A patch of hydrophobic side chains surrounded by charges of both signs poses an awkward problem for a binder, which has to cover the greasy surface without stranding the polar groups beside it. This site on the phosphocarrier protein HPr from Bacillota is such a patch, spread across helices and nearby loops. The binder is an antibody Fv.

Target sequence: MEKVTVTVVNAVGLHARPASLLTKLVKGFECDIEVYKNGNDNKRHQPKSILSIMALGAVQGDKLTFEAKGKDEKEAIKAIEDFVRNGCGE

Starting antibody sequence: VH: QVQLVQSGAEVKKPGASVKVSCKASGYPFAFLFIHWVRQAPGQGLEWMGRIFPFDGRTKYAPRLQDRVTMTRDTSTSTVYMELSSLRSEDTAVYYCARVDQMTLEYWGQGTTVTVSS VL: DVVMTQSPLSLPVTLGQPASISCKSSQSLVNNEGLNALNWFQQRPGQSPRRLIYWASNRDSGVPDRFSGSGSGTDFTLKISRVEAEDVGVYYCMQHLQTPLTFGQGTRLEIK

Predicted complex (target, then binder):
């Protein structure tokens, strides 16, 4: 299992377009991936689901923790870290 | 490991165009901005623009926006920078760079473009 | 455009001595999160630029701890506590608060 905590830096957060891009990125990986925000590990979301990511409600400044489990978990976590810390395509 | 490999040196006449390529590897190509920066001989760095490869969205430096076009080919993980109506002052080394922490972390090796009459 | 002004433009230094480079911006570089959108780059002779410092004070991975960045708003400083022979090159500051991204003129560091 691999995990990373990253801060949302884009002004609009994970609204429809950034959420869609994140979902498309993570669907390219085979591992199971979960996300929670601001240390609330009891309320987990699935980034492979755009509806789940939009429900996460992440805004600029939120700290997101992604956990990945599977054969490509290291690659997935690195890709997610790079995408989020560079503004989610914004 | 992130790597950006650029096309070879070019010599052009004034009024021509040049198209420089930058092949990216080691990360999901479509999901991170690539920028272009140039450096005239003995001079500092000038930002030219950026492209988001997923959808091809661009932003160009206002001084160059009439002459620069940035494109990509996702099937080859390659971005292109094309500069038209070349002048002698466009003689420079042209760099591509990928973002990290919102800024330019991974740089290509540079492509020398010489414009001479 | 945000104008970035570096001083000095030429910096001869004795090996082992400290070096300090100033960068001033024509407007504040503080973003909505209170961070300073200012980077420092090193370009060794014949090489591509290399990022040293991001968000004004954070050292990149693999950058020796003798390099440090400080400052806020419009005034920024890069310091090298003890200059080594490998530090020869040109140093640039760059703002990324707004497009176009803009660089300082560069400071050429040389060993005297």
């Amino acid at each position: 299992m691999e995990k990373v905590t990253v801060t949302v830096v884009n002004a609009v957060g994970l609204h429809a377009r950034p959420a869609s891009l994140l979902t498309k990125l993570v669907k390219g990986f085979e591992c199971d991936i979960e996300v929670y925000k601001n240390g609330n590990d009891n309320k987990r979301h699935q980034p492979k689901s755009i509806l789940s990511i939009m429900a996460l409600g992440a805004v600029q400044g939120d700290k997101l923790t992604f956990e990945a489990k599977g054969k490509d978990e290291k690659e997935a976590i690195k890709a997610i870290e790079d995408f989020v810390r560079n503004g989610c395509g914004e | 490991q992130v790597q950006l490999v650029q096309s070879g040196a070019e010599v052009k006449k004034p009024g021509a165009s040049v198209k420089v390529s930058c092949k990216a590897s080691g990360y999901p190509f479509a999901f991170l901005f690539i920028h272009w920066v140039r450096q005239a001989p003995g001079q500092g760095l000038e930002w030219m623009g950026r492209i988001f490869p997923f959808d091809g969205r661009t932003k160009y430096a206002p001084r160059l926006q009439d002459r620069v076009t940035m494109t990509r080919d996702t099937s080859t993980s390659t971005v292109y920078m094309e500069l038209s109506s070349l002048r002698s002052e466009d003689t420079a080394v042209y760099y591509c760079a990928r973002v990290d922490q919102m800024t330019l972390e991974y740089w290509g090796q540079g492509t020398t473009v010489t414009v001479s009459s | 455009d945000v104008v970035m002004t570096q001083s000095p433009l030429s910096l001869p230094v004795t090996l082992g001595q400290p070096a300090s480079i100033s960068c001033k911006s024509s407007q504040s570089l503080v973003n909505n999160e209170g961070l300073n959108a200012l980077n420092w780059f090193q370009q060794r002779p014949g090489q591509s630029p290399r990022r040293l410092i991001y968000w004004a004070s954070n050292r990149d991975s693999g950058v020796p701890d003798r390099f440090s960045g400080s400052g806020s708003g419009t005034d920024f400083t890069l310091k090298i506590s003890r200059v080594e022979a490998e530090d020869v090159g040109v140093y640039y500051c760059m703002q990324h608060l707004q497009t176009p991204l803009t660089f300082g003129q560069g400071t050429r560091l040389e060993i005297k």

All structures and outcomes here are computed predictions, and none comes from an experiment. Residues are numbered sequentially along each chain, not by an antibody scheme.

In the starting model, the heavy-chain loops CDR-H1, CDR-H2 and CDR-H3 form nearly the whole interface, while light-chain Glu33 rests against target Gln60. Each design makes one substitution in the parent sequence, meaning the best sequence so far.

## Heavy-chain R98S

In summary, R98S is a large predicted setback. Heavy-chain Arg98, in CDR-H3, forms a salt bridge with Asp82 on a target helix. Serine is short and uncharged, so loss of that pairing is a likely cause, though the variant cannot be placed on the target reliably enough to tell. Arginine stays.

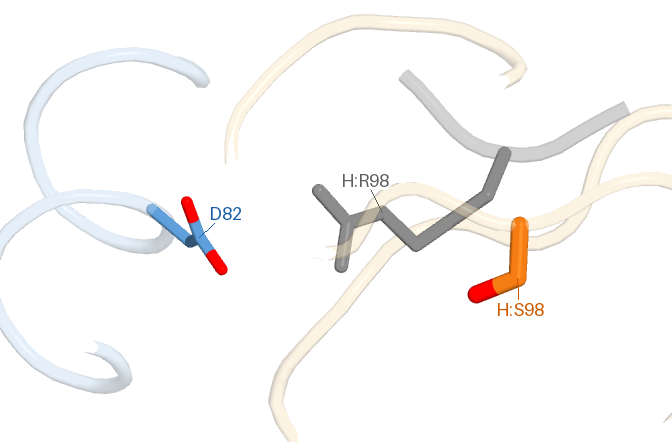
Heavy-chain R98S beside target Asp82, with the old side chain in gray, the new one in orange and the target in blue. Dashes in these pictures mark polar contacts in a single prediction; the text goes by what most predictions agree on, which may be fewer bonds.

## Heavy-chain Q101Y

Compared with the parent sequence, Q101Y produces tighter predicted binding. Heavy-chain Gln101, in CDR-H3, lies against target Arg85 and makes a backbone hydrogen bond to target Asn86. Tyrosine preserves these contacts and adds a hydrogen bond to Arg85, while neighboring heavy-chain Asp100 gains one to Asn86. A flat ring with a polar tip plausibly suits arginine, which offers both packing surface and hydrogen bond donors. Q101Y is carried forward.

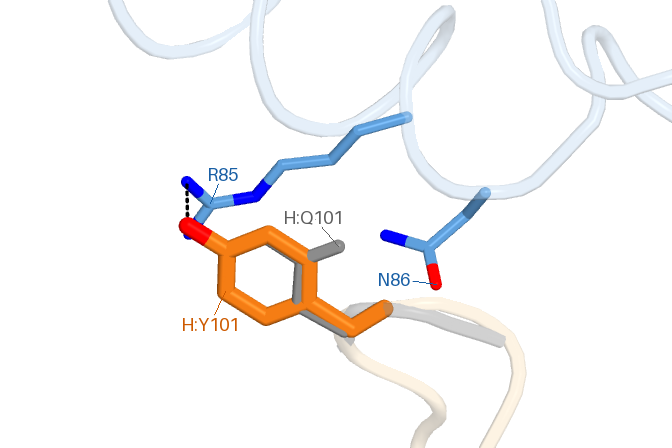
Heavy-chain Q101Y with target Arg85 and Asn86.

## Heavy-chain D100L

Benchmarked against the parent sequence, the D100L design ranks lower for predicted binding. Heavy-chain Asp100 has mixed surroundings: it forms a salt bridge with target Arg85 and hydrogen bonds with Asn86, but sits near the negative charge of target Asp82. Leucine replaces that repulsion with packing and keeps the backbone hydrogen bond, at the price of the side chain's polar contacts. Those contacts appear to be worth more than the relief, and aspartate stays.

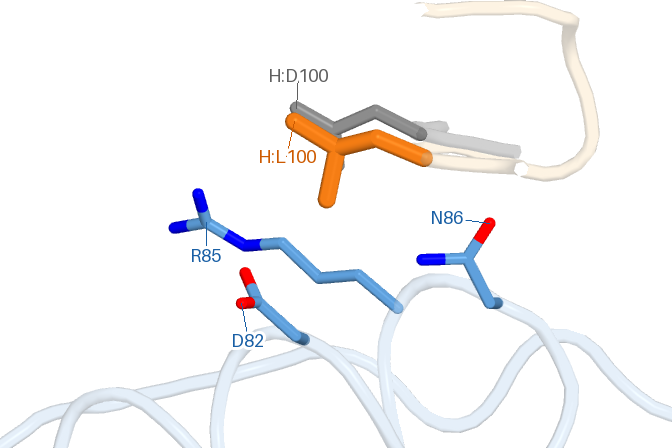
Heavy-chain D100L among target Asp82, Arg85 and Asn86.

## Heavy-chain F31Y

The computed verdict on F31Y is a major setback. Heavy-chain Phe31, in CDR-H1, nestles against the target's helical residues Lys24, Leu25 and Phe83. Tyrosine adds only a hydroxyl, but in this largely nonpolar spot the group may lack room or a hydrogen bond partner. The variant gives no trustworthy bound structure to check that idea against, and it is dropped.

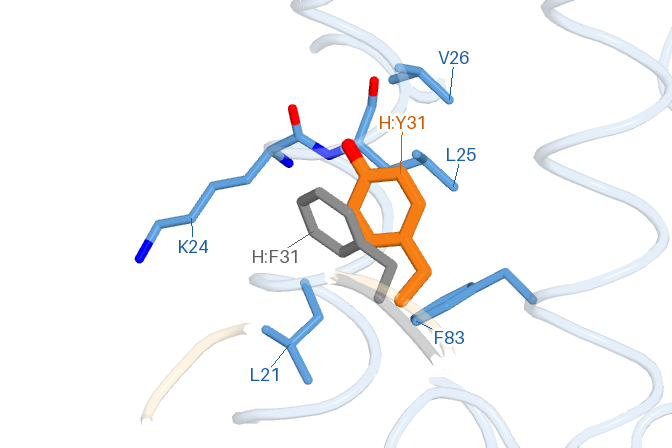
Heavy-chain F31Y laid onto the earlier design's pose, near target Leu21, Lys24, Leu25, Val26 and Phe83.

## Heavy-chain L32I

Relative to the parent sequence, L32I gives looser modelled binding. Heavy-chain Leu32, in CDR-H1, touches target Asp82 and Asn86, whereas isoleucine reaches only Asp82. The side chains are the same size and similarly hydrophobic, which points to shape: branching closer to the backbone seems to leave Asn86 uncovered. Leucine is kept.

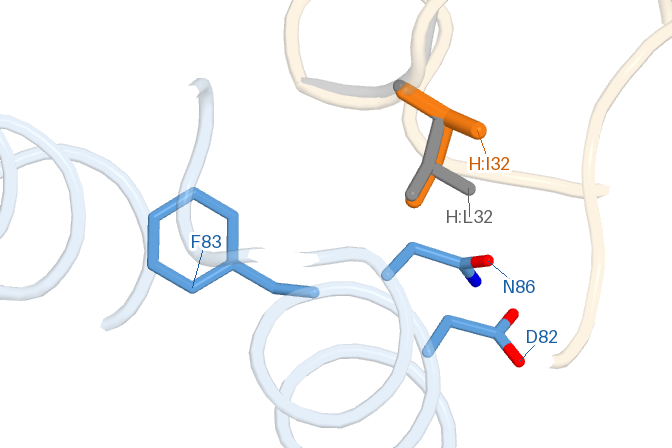
Heavy-chain L32I with target Asp82, Phe83 and Asn86.

## Heavy-chain F33L

Set against the parent sequence, the F33L design ranks far lower for predicted binding. The ring of heavy-chain Phe33, in CDR-H1, lies on Gly89 and Glu90 at the end of the target chain. Leucine makes no lasting contact with the target. Hydrogen bonds also disappear between heavy-chain Arg57 and target Gly89, and between heavy-chain Asp100 and target Asn86, suggesting that the ring helps seat this whole stretch. The substitution is discarded.

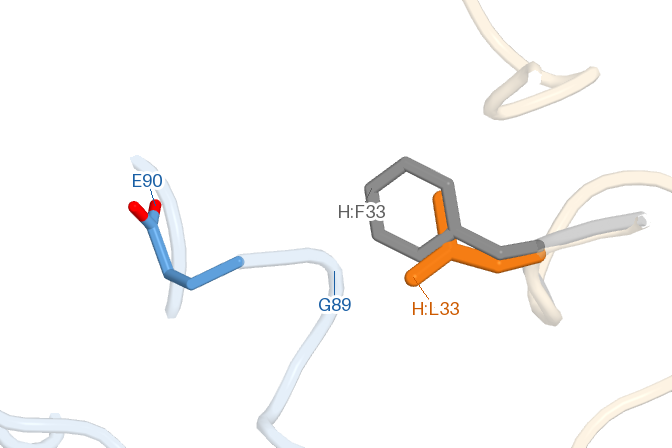
Heavy-chain F33L with target Gly89 and Glu90.

## Heavy-chain F33V

F33V amounts to a large setback in the predictions. Valine is shorter than leucine and likewise fails to hold contact with target Gly89 and Glu90. Hydrophobicity alone seems insufficient here. Glycine leaves its backbone exposed, and covering it probably takes the reach and flat face of a ring. Phenylalanine remains.

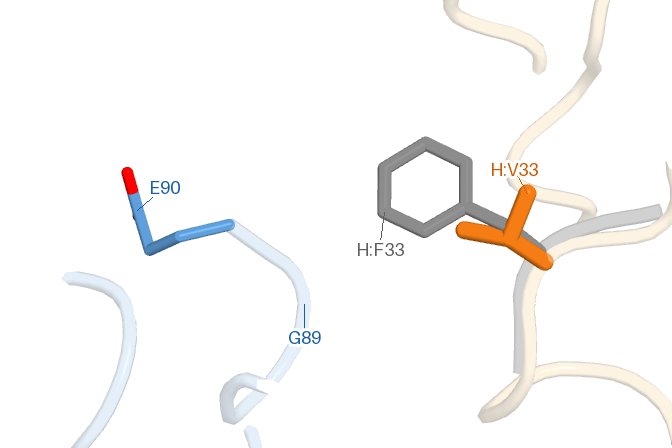
Heavy-chain F33V with target Gly89 and Glu90.

## Heavy-chain D55N

D55N, when compared with the parent sequence, produces much looser predicted binding. Heavy-chain Asp55, in CDR-H2, only grazes target Arg17 in the parent model, although they form a salt bridge in the starting one. With asparagine, no dependable binding arrangement emerges. So faint a contact does not explain so large a drop, but the negative charge may help offset the repulsion between target Arg17 and nearby heavy-chain Arg57. Aspartate is retained.

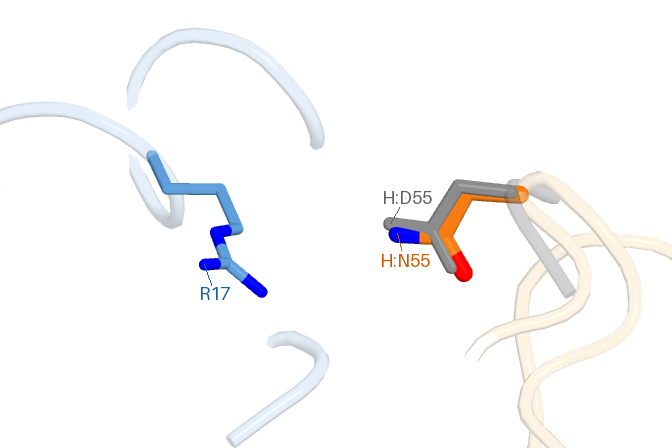
Heavy-chain D55N superimposed on the earlier design's pose, with target Arg17.

## Heavy-chain F52R

Benchmarked against the parent sequence, the F52R design falls far lower in computed binding. Heavy-chain Phe52, in CDR-H2, presses against target Leu21 and Gly89. Arginine would bring a positive charge onto this nonpolar surface, close to target Arg17. That mismatch is a reasonable guess at the cause, since the variant's position on the target is uncertain. The parent sequence stands.

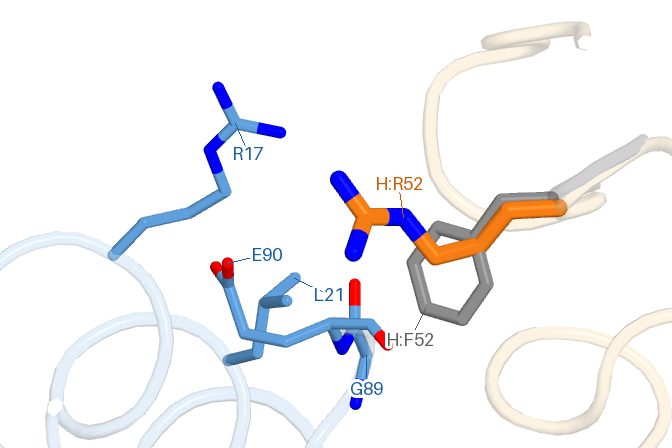
Heavy-chain F52R laid onto the earlier design's pose, with target Arg17, Leu21, Gly89 and Glu90.

## Heavy-chain M102Y

In short, M102Y is a predicted setback. Heavy-chain Met102, in CDR-H3, fits against target Val9, Asn86 and Gly87 and makes a backbone hydrogen bond to Asn86. Tyrosine keeps Val9 and picks up target Arg85, but gives up the rest, and heavy-chain Val99 also loses touch with Asn86. A rigid ring apparently cannot follow the contour that flexible methionine does, so methionine stays.

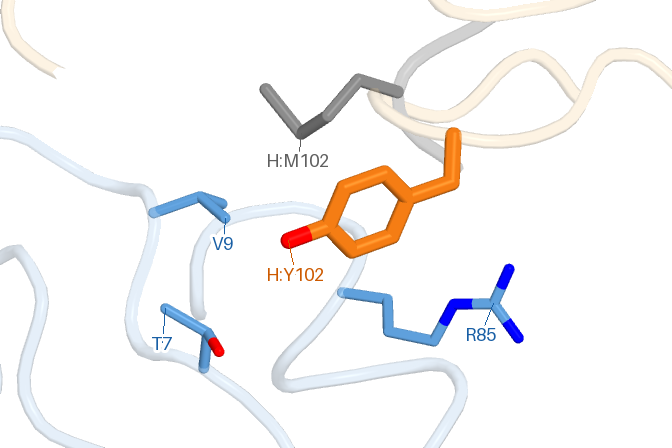
Heavy-chain M102Y with the old binder laid onto the new pose, near target Thr7, Val9 and Arg85.

## Heavy-chain T103S

Compared with the parent sequence, T103S yields tighter modelled binding. Heavy-chain Thr103, in CDR-H3, just brushes target Asn86, and serine has no consistent target contact at all. The contacts therefore do not explain the gain. Removing threonine's methyl group might let the loop settle more comfortably. T103S joins Q101Y in the parent sequence.

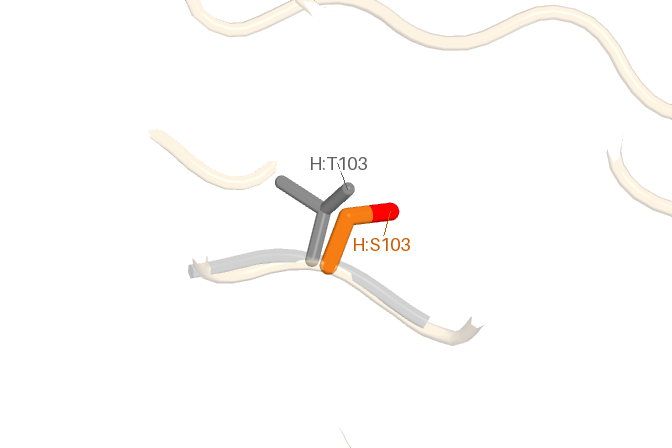
Heavy-chain T103S, with no target residue close enough to be drawn.

## Heavy-chain F31Y alongside Ser103

Against the updated parent sequence, the F31Y design ranks far lower for predicted binding. Where heavy-chain Phe31 meets target Lys24, Leu25 and Phe83, tyrosine is modelled on a different patch, touching target His45, Ser52 and Ala55 and making a backbone-to-backbone hydrogen bond with Arg44. Light-chain Glu33 also leaves target Gln60. The new contacts probably reflect a displaced antibody, consistent with a hydroxyl that the original patch accommodates poorly. Phenylalanine is kept.

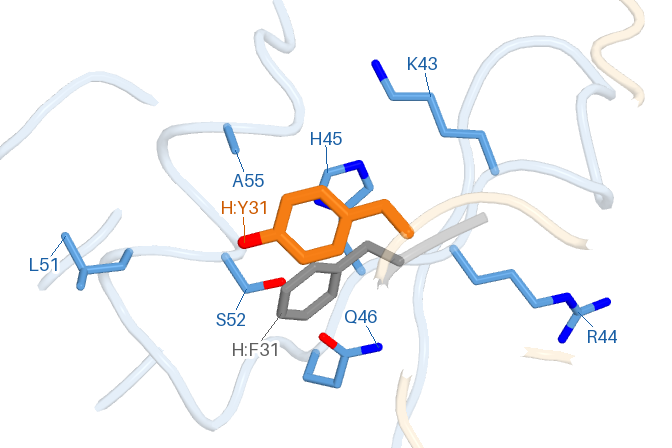
Heavy-chain F31Y with the old binder laid onto the new pose, among target residues including Arg44, His45, Ser52 and Ala55.

## Heavy-chain D100S

The predicted result for D100S is a setback. Serine at heavy-chain position 100 makes a backbone hydrogen bond to target Asn86 and avoids repelling Asp82, but cannot replace aspartate's salt bridge with Arg85. Heavy-chain Met102 also slips away from target Val9 and Gly87. Since polar serine and greasy leucine both fall short, the missing charge is the likeliest shared cause. The design is set aside.

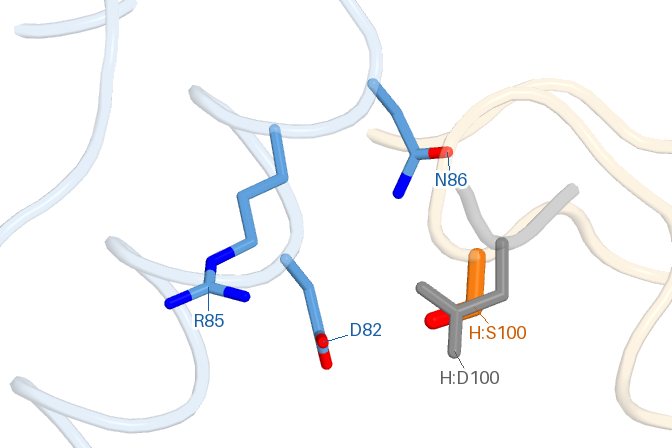
Heavy-chain D100S with target Asp82, Arg85 and Asn86.

## Heavy-chain R57K

Relative to the parent sequence, R57K produces roughly equivalent predicted binding. Heavy-chain Arg57, in CDR-H2, leans on target Arg17 despite their like charges and donates a hydrogen bond to the backbone of target Gly89. Lysine keeps a positive charge near Arg17 but loses the packing and the hydrogen bond, which suggests that they add little on balance. With no clear gain, arginine stays.

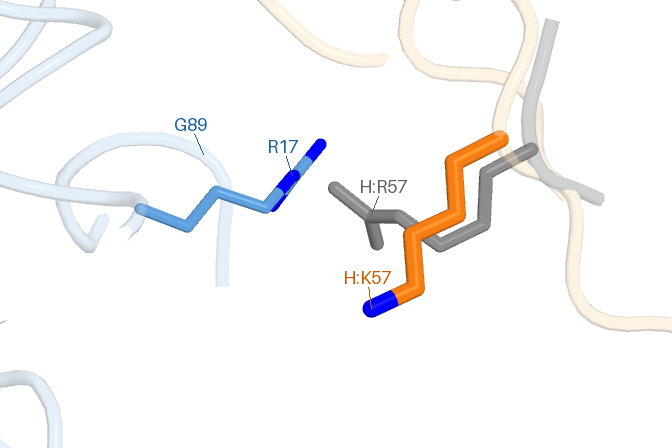
Heavy-chain R57K with target Arg17 and Gly89.

## Heavy-chain F54L

Benchmarked against the parent sequence, the F54L design ranks about equally for computed binding. Heavy-chain Phe54, in CDR-H2, sits against target Leu21 and Lys24, which the smaller leucine only skims. The lost packing may matter little because heavy-chain Phe52 and Phe31 also cover those residues. The substitution is not carried forward.

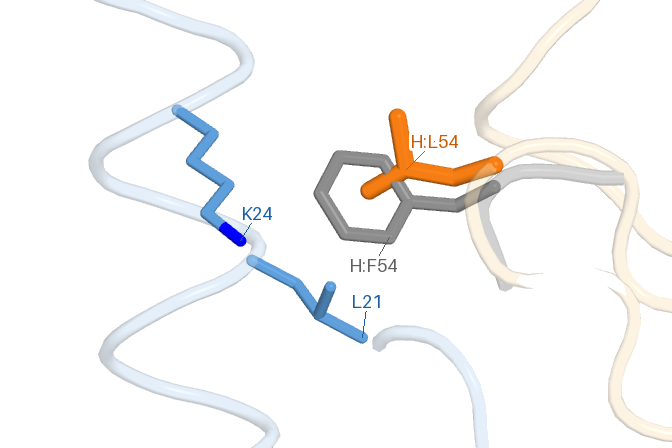
Heavy-chain F54L with target Leu21 and Lys24.

## Heavy-chain D100G

D100G comes out as a severe predicted setback. Glycine makes a backbone hydrogen bond to target Asn86 but forfeits the salt bridge from heavy-chain Asp100 to target Arg85. The losses spread along the loop: heavy-chain Tyr101 and Met102 lose their backbone hydrogen bonds to Asn86, and Met102 leaves target Val9. Glycine's flexibility may loosen CDR-H3, which would explain why it fares worse than leucine or serine. Aspartate remains.

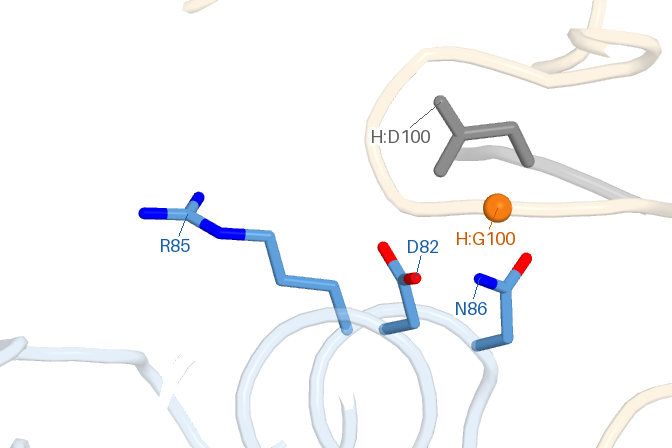
Heavy-chain D100G with target Asp82, Arg85 and Asn86.

## Heavy-chain E105G

Compared with the parent sequence, E105G produces tighter predicted binding. Neither glutamate nor glycine at this CDR-H3 position stays in contact with the target. Elsewhere, heavy-chain Asp100 loses its hydrogen bond to target Asn86 and heavy-chain Met102 no longer touches target Gly87, so the contacts do not account for the improvement. A change in loop shape or overall charge could be responsible. E105G is carried forward.

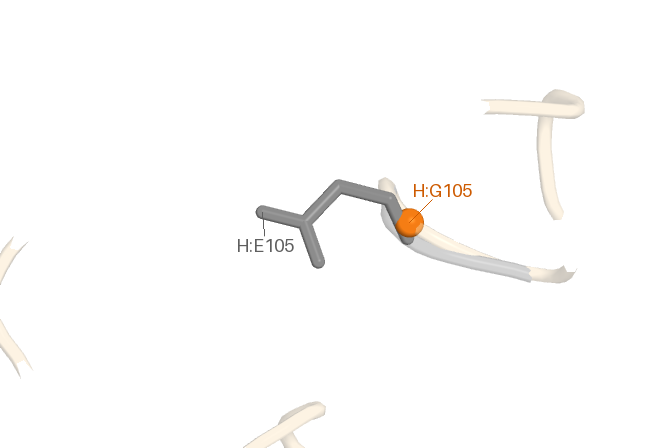
Heavy-chain E105G, with no target residue near enough to be shown.

## What this target wants

The best design combines heavy-chain Q101Y, T103S and E105G. It ranks far above the starting antibody for predicted binding, and its interface is modelled with confidence.

Final antibody sequence: VH: QVQLVQSGAEVKKPGASVKVSCKASGYPFAFLFIHWVRQAPGQGLEWMGRIFPFDGRTKYAPRLQDRVTMTRDTSTSTVYMELSSLRSEDTAVYYCARVDYMSLGYWGQGTTVTVSS VL: DVVMTQSPLSLPVTLGQPASISCKSSQSLVNNEGLNALNWFQQRPGQSPRRLIYWASNRDSGVPDRFSGSGSGTDFTLKISRVEAEDVGVYYCMQHLQTPLTFGQGTRLEIK

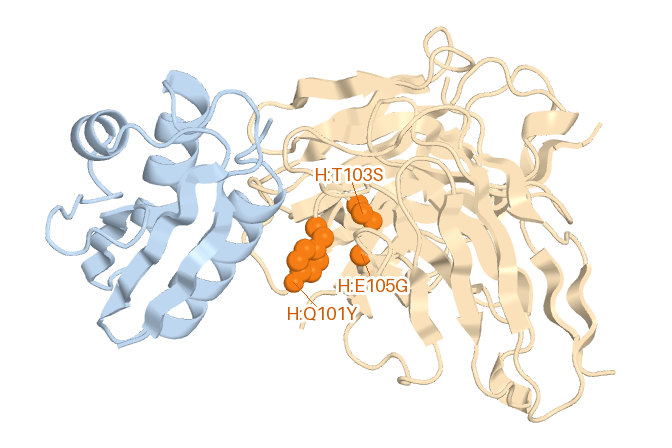
The whole final complex, with the target in pale blue, the antibody in pale orange and the side chains that differ from the start as orange spheres.

The predictions favor closely fitted nonpolar side chains on the heavy chain: Phe31 against target Lys24, Leu25 and Phe83, Phe33 over target Gly89 and Glu90, and Phe52 on target Leu21 and Gly89. Around target Asn86 they prefer heavy-chain Leu32 and flexible Met102, with the CDR-H3 backbone positioned for hydrogen bonding.

They also favor opposite charges for the target's helices, pairing heavy-chain Asp55 with target Arg17, heavy-chain Arg98 with target Asp82, and heavy-chain Asp100 with target Arg85. Heavy-chain Tyr101 both packs against that last arginine and hydrogen bonds to it. Small residues are preferred at heavy-chain positions 103 and 105, for reasons the contacts leave open, while position 54 tolerates leucine and 57 tolerates lysine.

The heavy-chain changes to avoid, on these predictions, are neutralizing position 55, 98 or 100, adding a hydroxyl at 31 or a positive charge at 52, trading the ring at 33 for a smaller aliphatic group, and putting isoleucine at 32 or tyrosine at 102. Even a substitution that looks conservative can be expected to weaken binding when it alters a charge or shape that this surface relies on.